# Mutating an antibody Fv against an actinomycete HARE-type HTH protein

Target, an HTH HARE-type domain-containing protein from Actinomycetes (possibly a single domain of it): MSAPDLNPNPDPNAAAAWMAARIEERGWLPQDLAVQHIAKHFGKDLTYTNESGNPAISRKVLAAFRQLTEGTVIWERGAKEWRRRPRDPAARQSD

Starting Fv: VH: QVQLQESGPGLVKPSETLSLTCSVSGASISEYNWIWIRQPAGKGLEWIGRFNPRDYVNYNPSLRSRVTMSVDTSKNQFSLKLTSVTAADTAVYYCARGGGRGIFIDGFAYWGQGTLVTVSS VL: DIQMTQSPATLSASVGDRVSITCRASQSIYEELAWYQQKPGKAPKLLIYKASTLQSGVPSRFSGSGSGSEFTLTISSLQPDDFAIYYCQQNKRAPYTFGQGTKVEIK

Here is the predicted structure of the unmutated complex.
């Protein structure tokens, strides 16, 4: 069994918890680096290739992530990252 | 104490490959973000690439087709290759270590002394 | 790419002065900004990361502030050792771009 295939029993909740912890610590999380980390350390089955041919995080992980963060996190479409929801609505400007 | 030292040829002919190695002491290459930066004479700083052992690899898009970074854990070294060089690649090259261990960099906390690479016929 | 614009390009001041250098990002970088000092013939030295966190070993007269797209490096009482070029750098998204630099000249 190869060490690079880290988890034959992927756990979407553990990956989501990792995501939430990064945002708690830093206030934001880039999707491209998150997907690389999740594939490596939680399992490739928690990622997939999207319509643009790029790696993406599975729906199971994103669903668990939404529940853990309970609307305290927003997705920034232009920047392709999550960030902590600002308390002032005017601070939610997009690129 | 963390120390980084660049080594490699100071003169490279046009169209050839620039190869540099950074020797690291005081920290394990298996941790942190490892970085190459360059600075042409009298000019600003240009980030070349970042490697992290957790498979976080980024290259400057302007150089991506020509650049490769690699690591030798047994020697505690990381390396840069830049192919098809021209006079525009003449610069002081620095290796550096990021402040953070994960996806977040936290600045380039430790730098080598720099090594001048001249591309000339 | 995120462009970083510094001002002023050159700053002349006397020992003891309070000086400030401004850095603006072309889009929000949250607090992902670093400041460096570079003296002739030397590698850059990290002063501040995450906009306002002072790197270990850096004198307390240096401070950083700002978030989003506007940032300031302040030297509260300029010393002769502070003659150098200062660079900001965004750490949010590759390519991790630097500002063009600010030369601080001591009168």
């Amino acid at each position: 069994m190869s060490a690079p295939d880290l988890n034959p029993n992927p756990d979407p909740n553990a990956a989501a918890a990792w995501m939430a912890a990064r945002i708690e610590e830093r206030g934001w999380l880039p999707q491209d680096l998150a997907v690389q980390h999740i594939a490596k350390h939680f399992g490739k089955d928690l990622t997939y290739t999207n319509e643009s041919g790029n790696p993406a995080i599975s729906r199971k992980v994103l669903a668990a992530f939404r529940q853990l963060t309970e609307g305290t996190v927003i997705w920034e479409r232009g920047a392709k990252e999550w960030r902590r929801r600002p308390r002032d609505p005017a601070a939610r400007q997009s690129d | 104490q963390v120390q980084l030292q660049e080594s490699g040829p100071g003169l490279v002919k046009p169209s050839e490959t620039l190869s540099l190695t950074c020797s690291v002491s005081g920290a394990s290459i298996s941790e942190y973000n490892w970085i190459w930066i360059r600075q042409p004479a009298g000019k600003g700083l240009e980030w070349i690439g970042r490697f992290n052992p957790r498979d976080y690899v980024n290259y400057n898009p302007s150089l991506r087709s020509r650049v490769t970074m690699s690591v030798d854990t047994s020697k505690n070294q990381f390396s840069l290759k830049l192919t098809s060089v021209t006079a525009a690649d003449t610069a002081v090259y620095y290796c550096a270590r990021g402040g953070g261990r994960g996806i977040f960099i936290d600045g380039f906390a430790y730098w080598g002394q720099g090594t001048l690479v001249t591309v000339s016929s | 790419d995120i462009q970083m614009t510094q001002s002023p390009a050159t700053l002349s001041a006397s020992v003891g002065d309070r000086v400030s250098i401004t850095c603006r990002a072309s889009q929000s970088i949250y607090e992902e900004l670093a400041w460096y000092q570079q003296k002739p013939g030397k590698a850059p030295k990290l002063l501040i990361y995450k906009a306002s966190t002072l790197q270990s070993g850096v004198p307390s007269r240096f401070s950083g502030s700002g978030s989003g797209s506007e940032f300031t490096l302040t030297i509260s009482s300029l010393q002769p050792d502070d003659f150098a070029i200062y660079y900001c750098q965004q750490n949010k998204r590759a390519p991790y771009t630097f500002g063009q630099g600010t030369k601080v000249e001591i009168k």

The site combined helical target residues (W18, R22, R26, D32, L33, A34, Q36, H37, K40, H41), strand residues (W28, L29, P30, E76, E81, R83) and loop residue A79. Numbering runs sequentially along each chain, without an antibody scheme. All structures and binding effects came from a model's predictions, not from measurements.

## Light-chain Q27->H, S28->Q, Y30->N and E32->A

This mutant badly underperformed the starting design in silico. Light-chain Q27 and S28 had made no lasting contact, but Y30 had lain against target W28, E81 and R83, hydrogen bonding to E81. Light-chain E32 had salt-bridged target R26 and both touched and hydrogen bonded to W28. Losing the ring and the acid was the likely cost, though no reliable pose emerged.

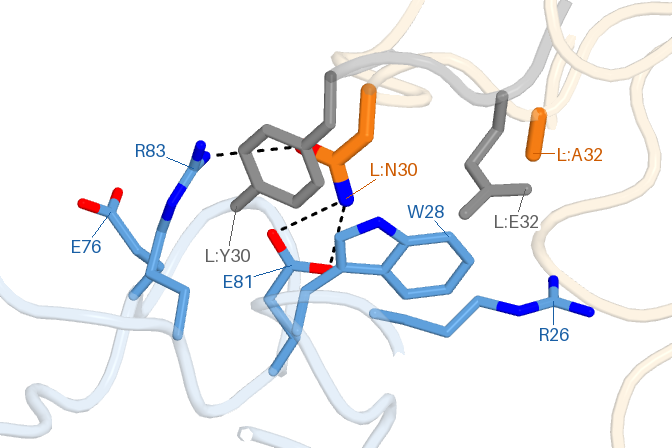
Light-chain Y30->N and E32->A near target R26, W28, E81 and R83, with old side chains gray, new ones orange and target residues blue. In every panel, a dashed line is a polar contact in that particular model; a bond that most other predictions lack is treated as absent in the text.

## Light-chain E32->K

With E32->K alone, computed binding fell sharply. The model could not place the Fv with confidence. Lysine put a positive charge where target R26 had found an acidic partner, probably turning attraction into repulsion.

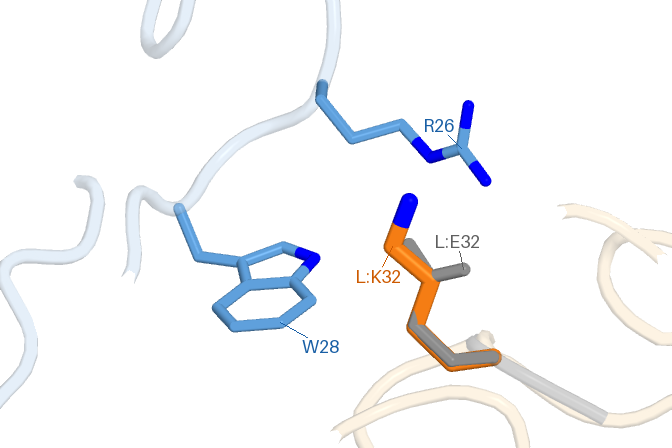
Light-chain E32->K overlaid on the earlier pose, beside target R26 and W28.

## Heavy-chain D106->L

D106->L ranked far lower than the starting design. This CDR-H3 aspartate had also salt-bridged target R26, which leucine cannot do. The pose became uncertain, suggesting that light-chain E32 could not hold the arginine alone.

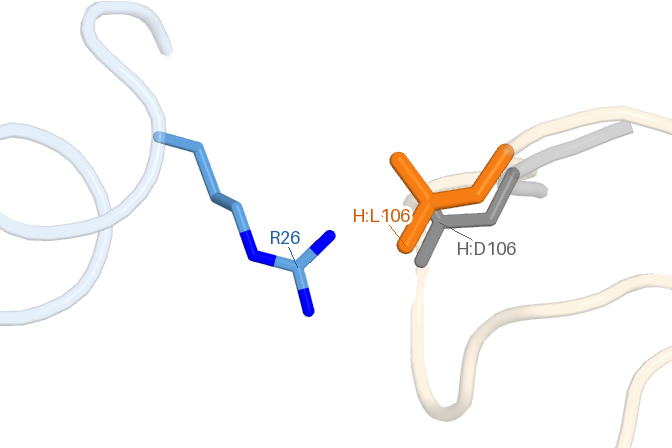
Heavy-chain D106->L beside target R26.

## Heavy-chain F104->W with light-chain Y30->L, E32->G and K50->V

Computed binding went far down for this combination. Heavy-chain F104 had rested on target R22, R26 and W28, and light-chain K50 on R26 despite their like charges. With light-chain Y30 and E32 also replaced, much of that patch changed at once, and no dependable pose remained to single out a cause.

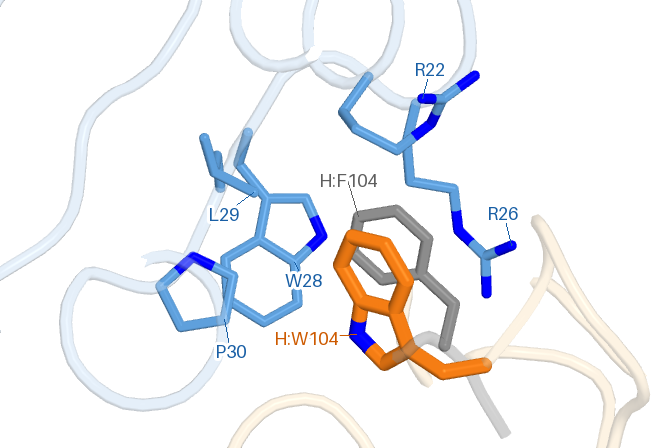
Heavy-chain F104->W overlaid on the earlier pose, among target R22, R26, W28 and P30.

## Heavy-chain D55->Y with light-chain K50->G

The pair underperformed by a wide margin in silico. The Fv docked differently: heavy-chain residue 55, formerly grazing target K40, now lay against R83, while light-chain G50 had no stable contact. Removing a like charge near target R26 had looked attractive on paper, but it also removed the lysine's packing.

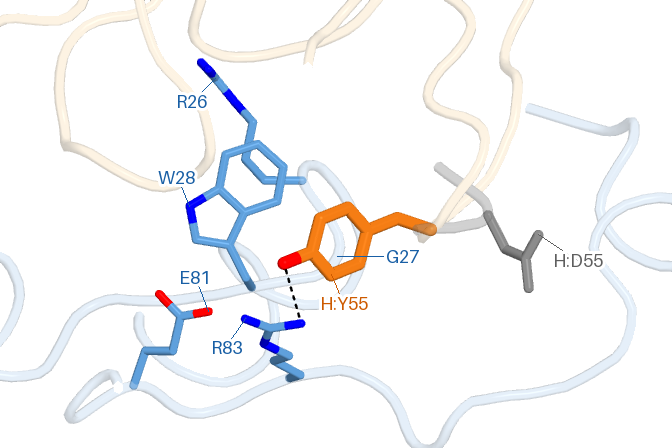
Heavy-chain D55->Y near target W28, E81 and R83, with the old binder overlaid on the new pose.

## Heavy-chain D55->Y with light-chain K92->R

This pairing also ranked far lower. Light-chain K92 had leaned on target W28 and salt-bridged E81. Arginine kept the charge but changed the shape, while tyrosine removed an acid near target K40. Without a trustworthy pose, either could have been responsible.

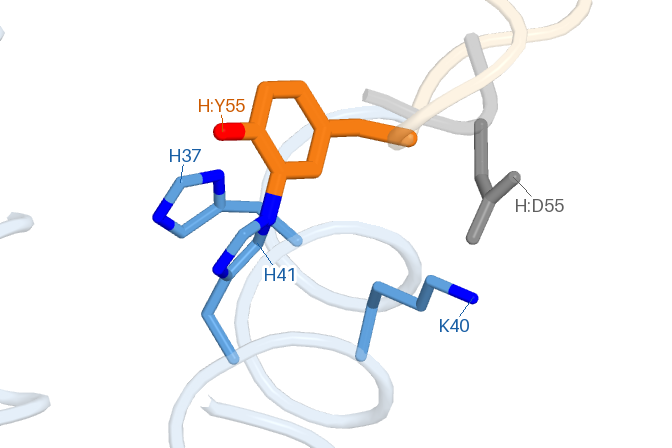
Heavy-chain D55->Y near target H37, K40 and H41.

## Heavy-chain D55->N and Y56->F with light-chain Y30->F and K92->R

Although the swaps were conservative, computed binding dropped steeply. Heavy-chain Y56 had covered target L33 and Q36, and the model found no convincing placement for the mutant. Light-chain F30 lacked the hydroxyl for bonding to target E81, and heavy-chain N55 lacked the charge to attract K40; both were plausible costs.

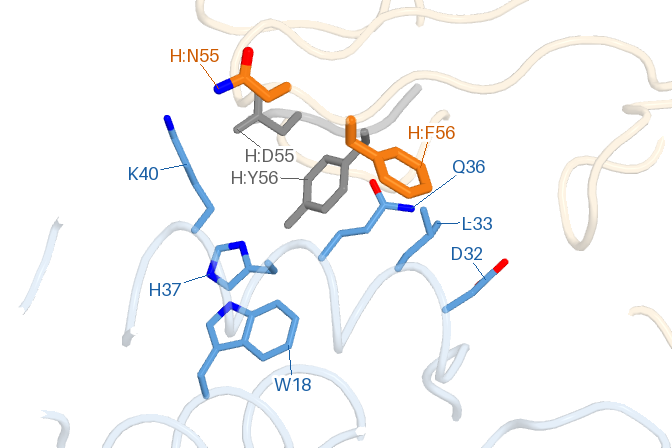
Heavy-chain Y56->F and D55->N overlaid on the earlier pose, near target L33, Q36, H37 and K40.

## Heavy-chain D55->S with light-chain Y30->K

In silico, this mutant fell far behind the starting design. Its pose was unresolved. Lysine might have paired with target E81, but it gave up the ring against W28 and brought positive charge near R83. The acid at heavy-chain 55 was gone too.

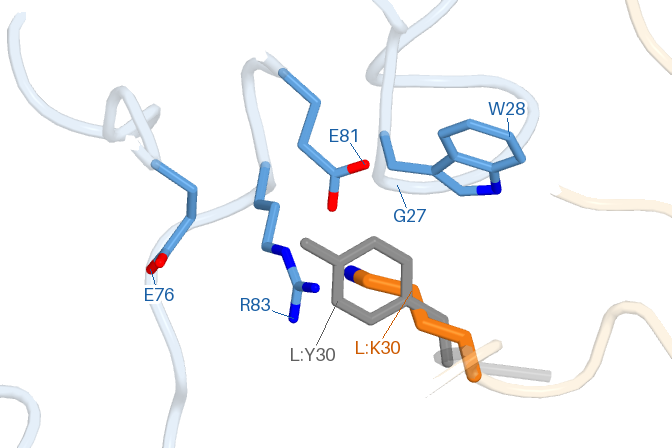
Light-chain Y30->K near target W28, E81 and R83.

## Heavy-chain R54->D

R54->D outperformed the starting design in silico and became the current lead. The arginine had only brushed target H41, whereas aspartate settled against it. An acid probably suited this histidine- and lysine-bearing helix better than another positive charge. Heavy-chain I103 gained contact with target R22, and light-chain R93 bonded to the K80 backbone. Heavy-chain Y56 left target L33 and now sat against H37, hydrogen bonding to it.

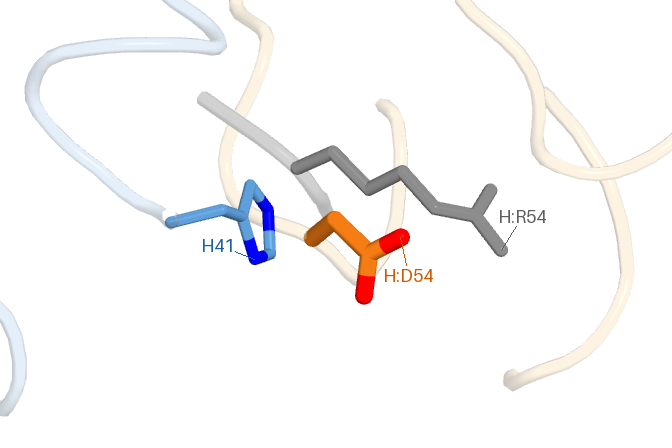
Heavy-chain R54->D beside target H41.

## Heavy-chain Y56->P and F104->M with light-chain Y30->H and E32->D

Against the current lead, this set ranked far lower. No credible pose was found. It replaced the rings facing target H37 and W28 and shortened the acid reaching R26, so preserving charge was not enough amid these other changes.

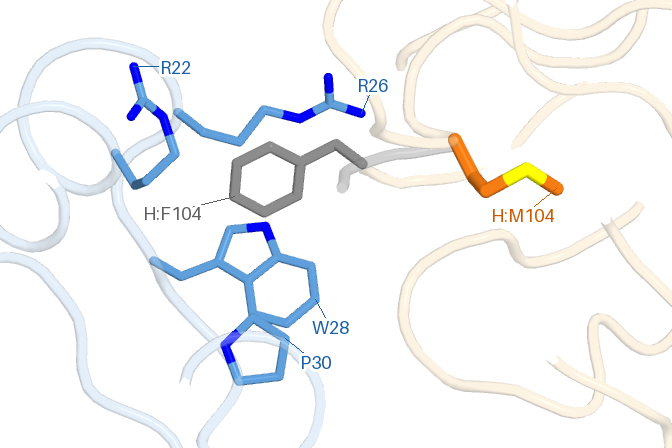
Heavy-chain F104->M overlaid on the earlier pose, among target R22, R26, W28 and P30.

## Heavy-chain S30->N, Y56->F and R101->K with light-chain Y96->F

Computed binding went up, making this mutant the current lead. Of the mutated positions, only heavy-chain 56 touched the target consistently. Without its hydroxyl, the ring left target H37 and lay across D32, L33 and Q36, where leucine offered a nonpolar surface. The heavy-chain P53 backbone gained a hydrogen bond to target K40, while I103 lost R22. The gain could not be assigned to any one mutation.

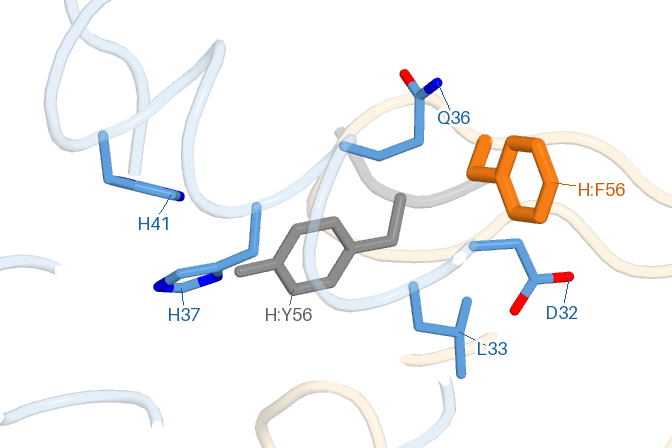
Heavy-chain Y56->F among target D32, L33, Q36 and H37.

## Heavy-chain F56->Y with light-chain R93->P

This mutant ranked about level with the current lead, which was kept. Tyrosine retained the phenylalanine's packing and added a hydrogen bond to target D32. Proline gave up light-chain R93's salt bridges to target D32 and E81 and its bonds to the A79 and K80 backbone. Either those contacts mattered little or the two changes offset each other.

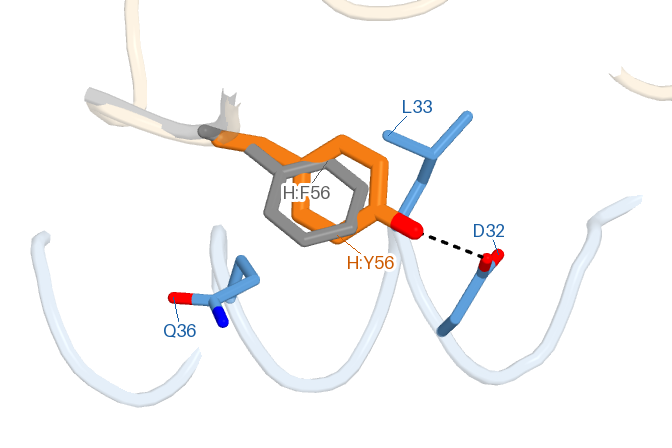
Heavy-chain F56->Y against target D32, L33 and Q36.

## Heavy-chain F56->L and F104->I with light-chain Y30->W and E32->R

These mutations sent computed binding far down. Aliphatic side chains replaced the rings on target L33 and W28, and light-chain R32 put a positive charge by target R26. The pose was unreliable, but the charge reversal echoed E32->K.

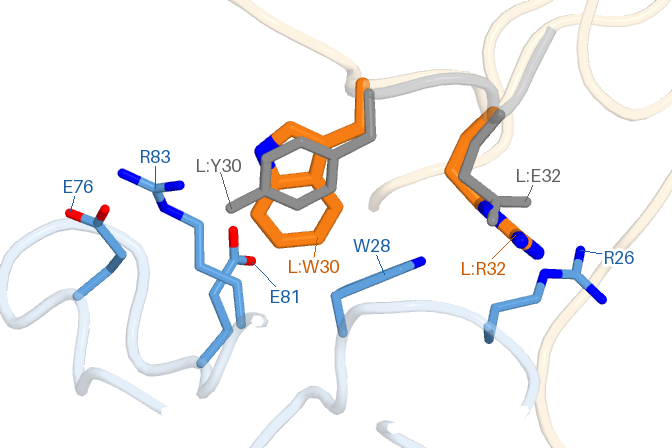
Light-chain Y30->W and E32->R overlaid on the earlier pose, near target R26, W28, E81 and R83.

## Heavy-chain R50->K and F104->T

The double mutant heavily underperformed the current lead in silico. Heavy-chain F104 had been bedded on target R26, W28 and P30, whereas threonine only skimmed R26, probably being too small to cover that surface. Heavy-chain 50 also lost its faint touch on target L33, and F56 came away from that leucine.

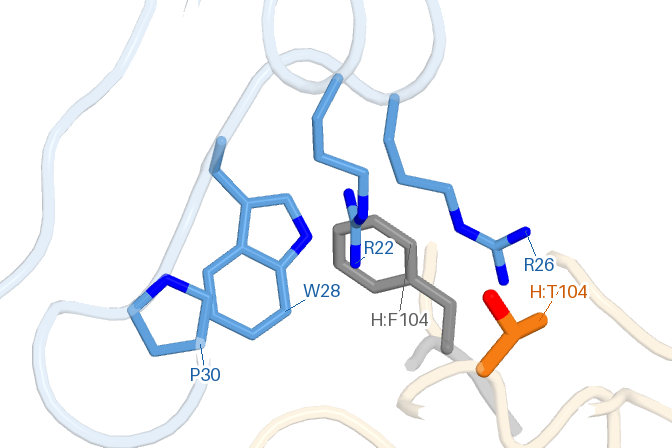
Heavy-chain F104->T near target R22, R26, W28 and P30.

## Heavy-chain P53->E and G99->N

Together these ranked higher, and both were carried into the current lead. Heavy-chain E53 kept the backbone hydrogen bond to target K40, and N99, like the glycine, made no persistent contact. Heavy-chain D54 gained a backbone hydrogen bond to target Q36. Replacing proline may have let CDR-H2 settle, but neither new side chain's contacts explained the gain.

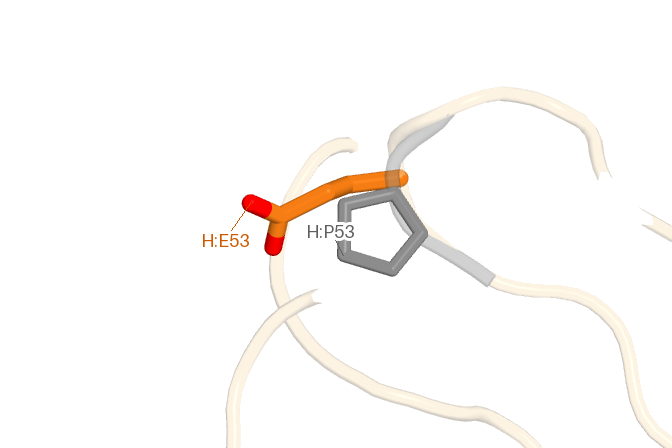
Close-up of heavy-chain P53->E, with no target residue near enough to be drawn.

## Heavy-chain D55->P with light-chain Y30->W

Computed binding was far lower with this pair. Heavy-chain D55 had by now formed a salt bridge with target K40, which proline could not keep. Tryptophan was bulkier than light-chain Y30 and lacked its hydroxyl for target E81. No firm pose was available to separate the effects.

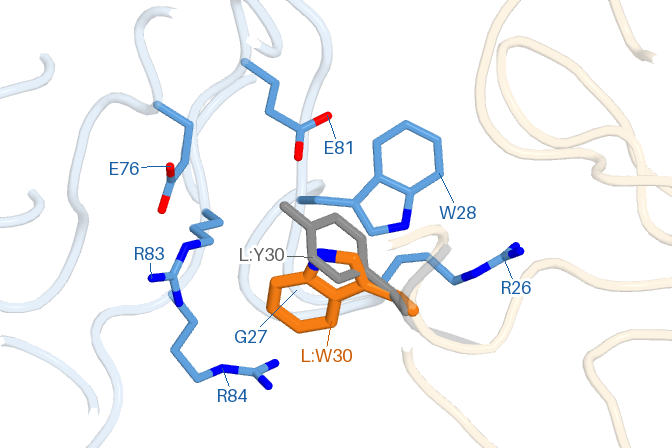
Light-chain Y30->W near target W28, E81 and R83.

## Heavy-chain F56->M and D106->T

This mutant ranked well below the current lead, by a large margin. Methionine touched target L33, Q36 and H37 but not D32. Threonine reduced the salt bridge with target R26 to a hydrogen bond; as with D106->L, the missing charge was a likely cost. Heavy-chain E53 and D54 lost bonds to target K40, Q36 and H37. New contacts from heavy-chain D54 to target H41, and from F104 to R22, evidently did not compensate.

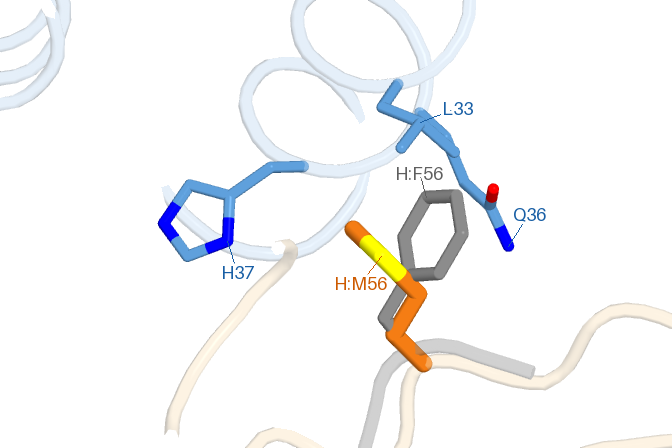
Heavy-chain F56->M near target L33, Q36 and H37, with the old binder overlaid on the new pose.

## The resulting Fv and what the target wants

The best design carried heavy-chain S30->N, P53->E, R54->D, Y56->F, G99->N and R101->K, plus light-chain Y96->F. It far outperformed the start in silico, with a confidently predicted interface.

Final sequence: VH: QVQLQESGPGLVKPSETLSLTCSVSGASINEYNWIWIRQPAGKGLEWIGRFNEDDFVNYNPSLRSRVTMSVDTSKNQFSLKLTSVTAADTAVYYCARGNGKGIFIDGFAYWGQGTLVTVSS VL: DIQMTQSPATLSASVGDRVSITCRASQSIYEELAWYQQKPGKAPKLLIYKASTLQSGVPSRFSGSGSGSEFTLTISSLQPDDFAIYYCQQNKRAPFTFGQGTKVEIK

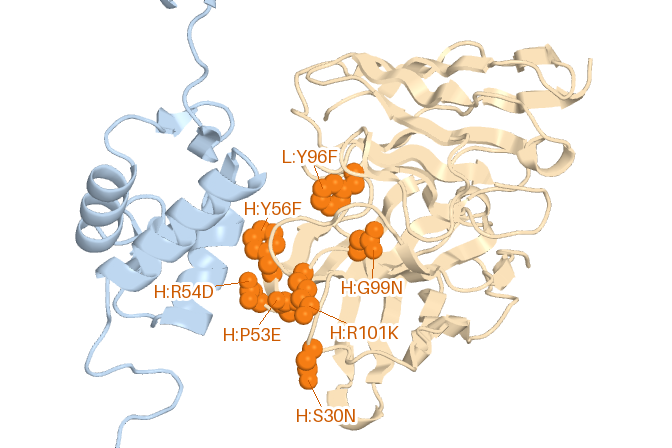
The final complex, with the target pale blue, the binder pale orange and side chains differing from the start as orange spheres.

The predictions favored acids at both light-chain 32 and heavy-chain 106, facing target R26; single mutations supported each. Around target W28 and E81, they favored keeping heavy-chain F104 and light-chain Y30 and K92, although these were only changed in combinations. Heavy-chain I103 supplied nonpolar contact with target W18, P30 and L33 but was never varied.

Along the target's Q36 to H41 stretch, the predictions favored an acidic CDR-H2, with heavy-chain D54 by the histidines and D55 paired with K40. Heavy-chain 56 appeared to suit an aromatic ring over target L33, either phenylalanine or tyrosine. Light-chain R93 seemed more negotiable.

The computed results argued against positive charge at light-chain 32, neutral side chains at heavy-chain 55 or 106, and small or aliphatic replacements for the interface rings.